# Changing a minibinder against a bacterial (2Fe-2S)-binding protein

The target is a (2Fe-2S)-binding protein from bacteria.

Target sequence: MSDCCSTNANPRNRQVTHCPECGERGKKVDRVTLKCLLRPKALRRLEADATFAFCKTPGCPVVYFGPILFRKEDIEVPVFQKSEGGEVPVCYCFGYTRQALRRKGEAGEGEAVVEEITRLVREGKCACEFRNPQGSCCLGNVRQVLGG

Starting binder sequence: NEYIEKAEKILELSDEKEIKEALEELVEVLKEVLKEEGFSEEIIEEFVQYLEEFIVKKNEDYLVMAYKYFLRHSKNEELRWKMSYVFKIMARAQ

This is the structural model for those sequences.
């Protein structure tokens, strides 16, 4: 009775750990993030049970990789790691762009912004898995923009 | 922000019937938020339909559909991030 238990029912969910375009190791990202952030046309290509990772490499056009690839053109929003403009979001959860953060830093308010975001994150009010293409907390990206 | 506090209280509930009723009540409050934001009746009806399917079927896909539909029609960044938090709570409640 045990011979049927050893057969893989769904081998298509193989883990891909390195971006096939740039070779860098990705970070696993939840499916809900892809569902929320893929444009409708790209979302149709998202297979059930497929596992994906996020590519953070700035010069690489790939954003999500797994059994297939999703590129920055497939994403509903500008991706922080892939775009340099002042209007590009850095903190997707609380509405900070690059230029908004830079203005705060130039006004001597950078630490206050970091403290506010940190408090909101610790209170569990961040929705990064829904809003941030990387599927995780924006705070590291905020500190990077502010030079911290 | 009555809708945020109402959403947060749902996470304190453990009874399935109470959670369902609280979610339905939250949906009614969210309808008013969208009306105040200027959404058309047709857009609000579609948004509510997705949420009702989510509540009945406990299927996260309908929650995501409601969320993306809201984002497609909203230009208010403060509302967009607050609504994202509310949707996260709704996902956790089911």
């Amino acid at each position: 009775m045990s011979d049927c238990c050893s057969t893989n029912a769904n081998p298509r969910n193989r883990q891909v750990t390195h971006c096939p375009e740039c070779g860098e190791r990705g970070k696993k990202v939840d499916r809900v993030t892809l569902k929320c952030l893929l444009r409708p046309k790209a979302l149709r290509r998202l297979e059930a049970d497929a596992t994906f990772a996020f590519c953070k490499t700035p010069g690489c056009p790939v954003v999500y990789f797994g059994p297939i690839l999703f590129r920055k053109e497939d994403i509903e929003v500008p991706v922080f790691q892939k775009s340099e403009g002042g209007e590009v979001p850095v903190c997707y959860c609380f509405g900070y762009t690059r230029q908004a953060l830079r203005r705060k830093g130039e006004a001597g308010e950078g630490e206050a912004v970091v403290e506010e975001i940190t408090r909101l994150v610790r209170e569990g009010k961040c929705a990064c898995e829904f809003r941030n293409p990387q599927g995780s907390c924006c705070l590291g990206n905020v500190r990077q923009v502010l030079g911290g | 922000n009555e809708y945020i506090e109402k959403a947060e209280k749902i996470l304190e509930l453990s009874d399935e019937k109470e959670i369902k009723e609280a979610l339905e009540e939250l949906v009614e409050v969210l309808k008013e938020v969208l009306k105040e934001e200027g959404f058309s009746e047709e857009i609000i009806e579609e948004f509510v339909q997705y949420l009702e399917e989510f509540i009945v079927k406990k299927n996260e896909d309908y929650l995501v559909m409601a969320y993306k539909y809201f984002l497609r029609h909203s230009k208010n960044e403060e509302l967009r991030w607050k609504m994202s938090y509310v949707f996260k709570i709704m996902a956790r409640a089911q």

Nothing here is measured in a lab: both the structures and the effect of each change are computed predictions.

1. Binding-wise, the R80->A plus F87->L mutant is predicted to be severely impaired. In the starting binder, R80 on helix 5 sits near the like charge of the target's R131, while F87 grazes the target's F130. Removing a repulsion sounds helpful, so the old contacts don't readily explain the loss, and the mutant has no reliable bound structure to inspect. The starting sequence remains the working design.

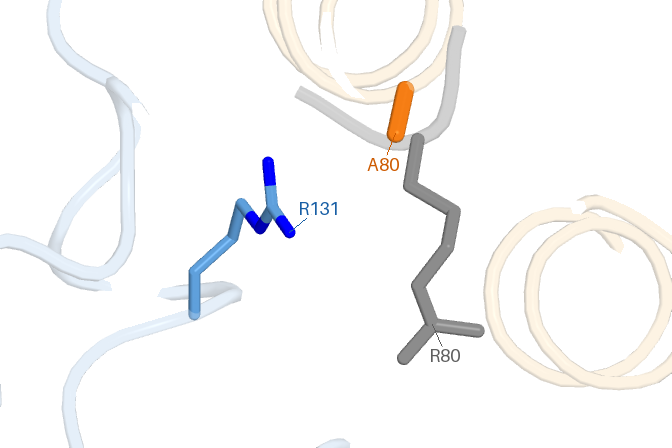
R80->A beside the target's R131, with the old side chain in gray, the new one in orange and the target in blue. Only one of the repeated predictions is pictured each time, with dashes for its possible hydrogen bonds; the text follows the consensus of the predictions, so the two can differ.

2. With V64->G and Y85->E, predicted affinity is far lower than the working design's, and the binder's placement becomes uncertain. V64 on binder helix 4 rests against the target's K35 and C36, and Y85 on helix 5 lies against the target's K125. Glycine removes a side chain and tends to loosen helices, while glutamate gives up an aromatic surface. Either could be responsible, and neither is kept.

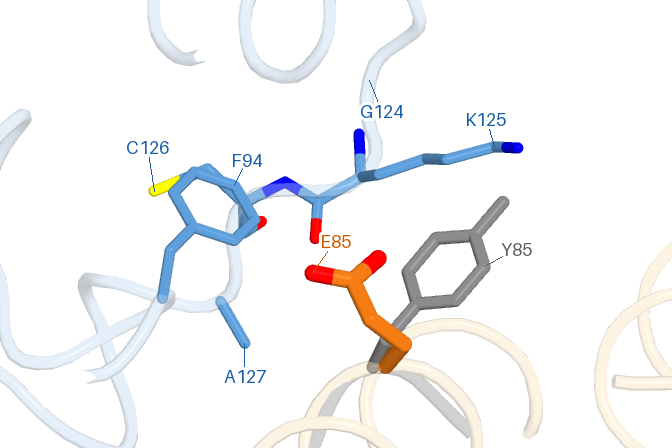
Y85->E, overlaid on the working design's pose, near the target's G124, K125 and C126.

3. A quick pass on V64->R alone: it seems to hurt modelled binding badly, leaving no dependable pose. A compact, nonpolar side chain against the target's K35 and C36 becomes long and positive. It may be too big for the spot, or repelled by that lysine. Valine stays.

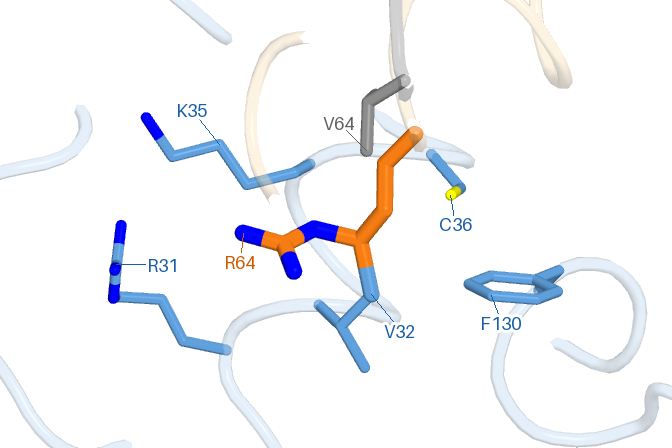
V64->R with the target's V32, K35, C36 and F130.

4. Binding to the target under S84->W is predicted to be greatly impaired. The small serine on binder helix 5 sits against the target's R131, and the mutant cannot be placed with confidence. Probably there is too little room for tryptophan's double ring, and the change is dropped.

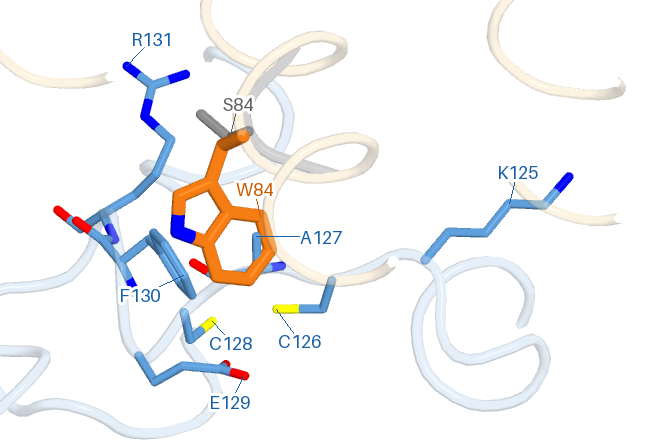
S84->W, overlaid on the working design's pose, beside the target's stretch from K125 to R131.

5. When you put E60->M and R80->A into the binder, computed affinity falls steeply, and no clear binding arrangement emerges. E60 on binder helix 4 touches the target's V32, a seemingly reasonable partner for methionine, while alanine removes the positive charge near the target's R131. R80->A has now appeared in two large losses, but never alone, so the blame can't be assigned. Both changes are set aside.

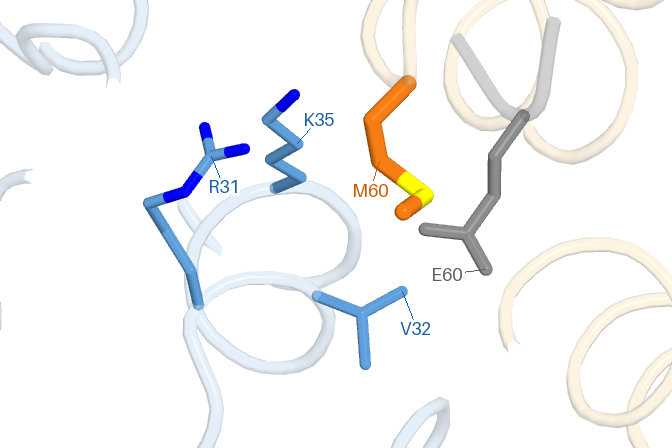
E60->M near the target's R31, V32 and K35.

6. When D61->E and V64->A are applied, the hold on the target is expected to weaken sharply. The binder's D61 forms a salt bridge with the target's K35, which the binder's V64 also touches. Glutamate keeps the charge but adds a carbon of reach, and alanine trims the nonpolar surface. The patch may need a precise fit, though there is no trustworthy pose to confirm it. The working design stands.

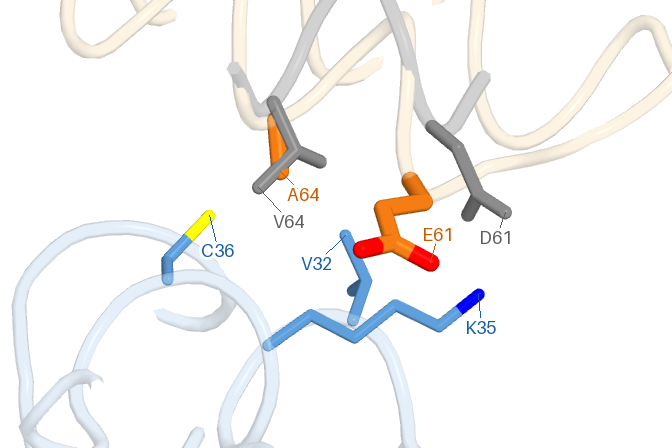
D61->E and V64->A opposite the target's V32, K35 and C36.

7. In terms of predicted binding, the E8->Y mutant is impaired. E8 on binder helix 1 loses its salt bridge to the target's K125, and tyrosine instead hydrogen-bonds to the backbone of the target's E123. Meanwhile, the binder's K88 gains a salt bridge to the target's E129 but loses its hydrogen bond to the target's G124 backbone. The new contacts apparently don't repay the old ones, so E8 stays.

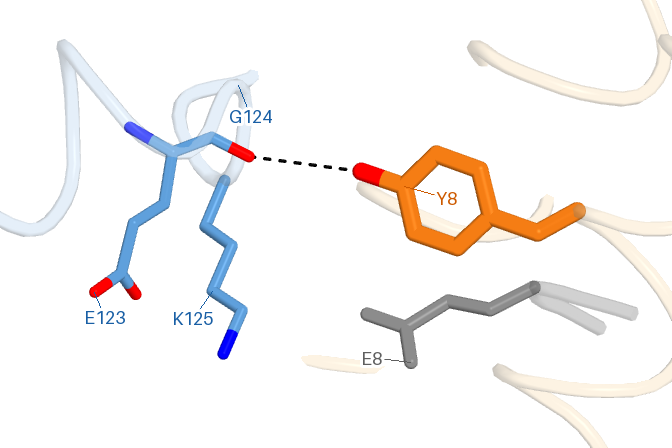
E8->Y beside the target's E123, G124 and K125.

8. The V64->I plus F87->R mutant's modelled affinity is much lower than the working design's, with no convincing pose. Isoleucine adds just one carbon against the target's K35 and C36, while arginine brings a charge next to the target's nonpolar F130. Crowding and a poorly accommodated charge are both plausible, and this pair can't separate them. Neither is carried forward.

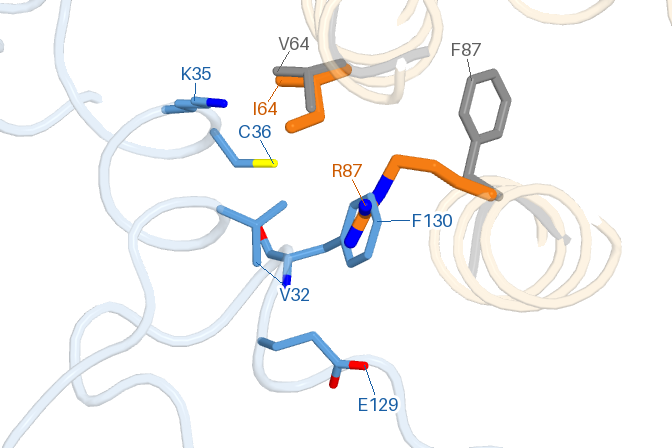
V64->I and F87->R, overlaid on the working design's pose, with the target's K35, C36, E129 and F130.

9. A quick look at Y85->R: it is predicted to hurt binding badly, and where the binder sits becomes unclear. The tyrosine lies against the target's K125, so arginine would put two positive charges together. Glutamate here also fared poorly, though alongside another change, which hints that the ring itself matters. Tyrosine is retained.

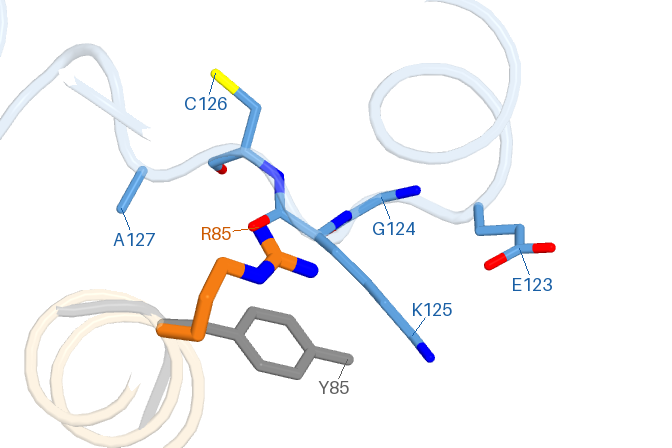
Y85->R, overlaid on the working design's pose, along the target's E123 to A127.

10. Under E60->K and R80->N, computed binding is impaired. The binder's K60 makes no lasting contact where glutamate touched the target's V32, and its N80 only brushes the target's R131. The salt bridge from the binder's E8 to the target's K125 also disappears. These losses may outweigh any relief from repulsion at position 80, and the pair is discarded.

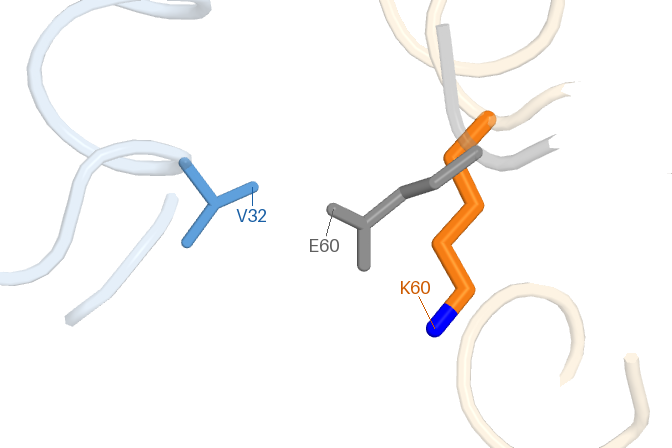
E60->K next to the target's V32.

11. Put E77->W into the binder, and predicted affinity drops a long way. E77 on binder helix 5 forms a salt bridge with the target's R131, which tryptophan cannot do. With no credible complex to examine, the cause could be the lost charge or the added bulk. Glutamate stays.

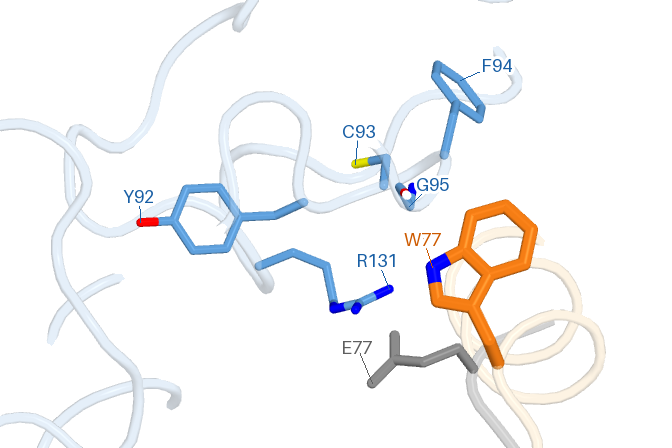
E77->W with the target's R131 and Y92 to G95.

12. With K68->R and A91->L applied, binding is expected to strengthen. On binder helix 4, K68 hydrogen-bonds to the target's backbone at K35 and L38. Arginine's broader head keeps those bonds, adds one to the target's C36 backbone and forms a salt bridge with the target's E76. On helix 5, A91 hardly reaches the target's F130, whereas leucine settles against both F130 and V32 of the target. The binder's K88 also gains contact with F130, and its R92 pairs with the target's E129. Either change could drive the gain, and both enter the working design.

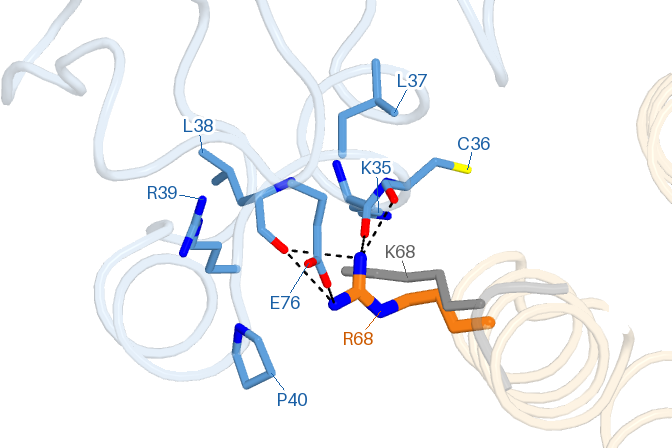
K68->R among the target's K35, C36, L38 and E76.

13. Binding-wise, the R68->Y mutant is modelled as severely impaired relative to the new working design, with no settled pose. Tyrosine can neither form the salt bridge to the target's E76 nor reproduce arginine's spread of backbone hydrogen bonds, which likely explains the loss. R68 is kept.

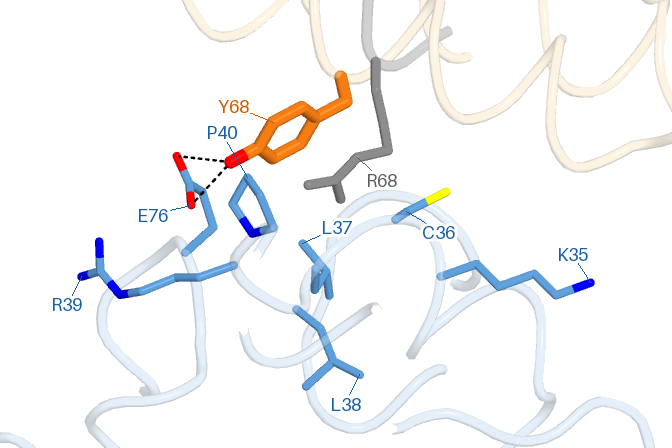
R68->Y among the target's K35, C36, L38 and E76.

14. The S84->A mutant's predicted affinity is higher than the working design's. Alanine rests against the target's R131 just as serine does, so the contacts don't explain the gain. Alanine favors helices and has no hydroxyl to bury, and either property might help. Taken with the tryptophan result, this suggests a site for something small. A84 joins the working design.

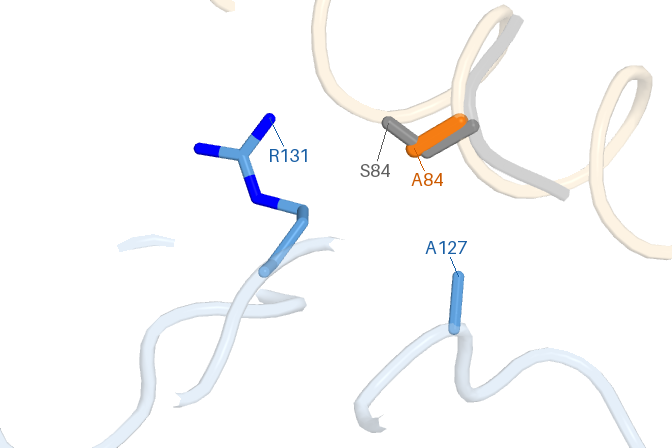
S84->A beside the target's A127 and R131.

15. A quick pass on W81->R: it seems to help computed binding. On binder helix 5, tryptophan lies against the target's C93, F94, G95 and R131, and arginine touches the same residues. Elsewhere, the binder's R68 gains contact with the target's L43. Arginine's flexible chain and flat tip may follow this surface better, though the contacts at position 81 offer no clear reason. The change is kept.

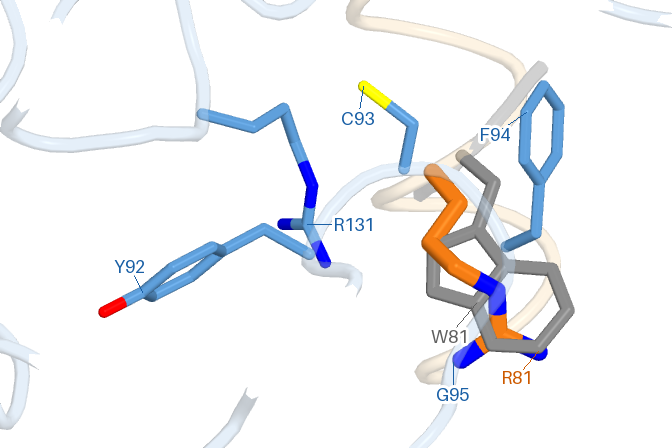
W81->R against the target's C93, F94, G95 and R131.

The best design carries K68->R, W81->R, S84->A and A91->L. It is predicted to bind far better than the start, with a confidently modelled interface.

Final binder sequence: NEYIEKAEKILELSDEKEIKEALEELVEVLKEVLKEEGFSEEIIEEFVQYLEEFIVKKNEDYLVMAYRYFLRHSKNEELRRKMAYVFKIMLRAQ

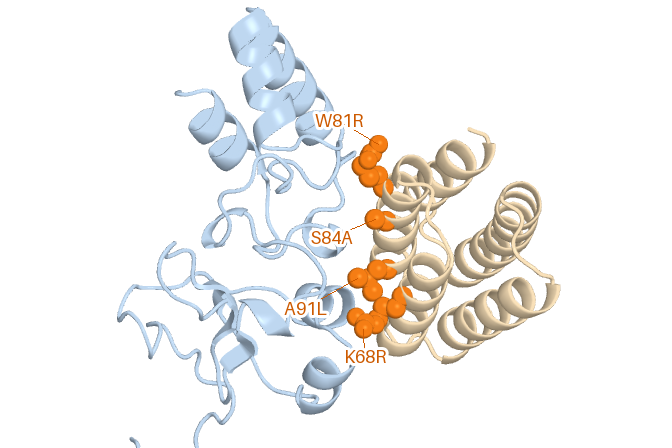
The final complex, with the target in pale blue, the binder in pale orange and the side chains that differ from the start as orange spheres.

So what does this target want? The predictions favor an interface carried by binder helices 4 and 5, with E8 on helix 1 pairing with the target's K125. On helix 4, they favor acidic E60 and D61 beside the target's K35, a compact V64 against its K35 and C36, and R68 to reach its backbone and E76. The binder's Y67, never varied, adds a ring against the target's C36 and F130.

On helix 5, the predictions favor arginine at 81 along the target's C93 to G95 loop, a small alanine at 84 by its R131, tyrosine at 85 against its K125, and nonpolar F87 and L91 around its F130. The binder's K88 and R92, also never varied, supply backbone hydrogen bonds and a salt bridge to the target's E129, respectively. Binder positions 60, 61, 87 and 91 change only in pairs, so their individual preferences are less certain.

The predictions argue against tryptophan at binder positions 77 or 84, arginine at 64 or 85, and tyrosine at 8 or 68. Every mutant that replaces V64 or R80 also fares worse, although R80 is never changed alone, so even an apparent charge clash deserves caution before it is removed.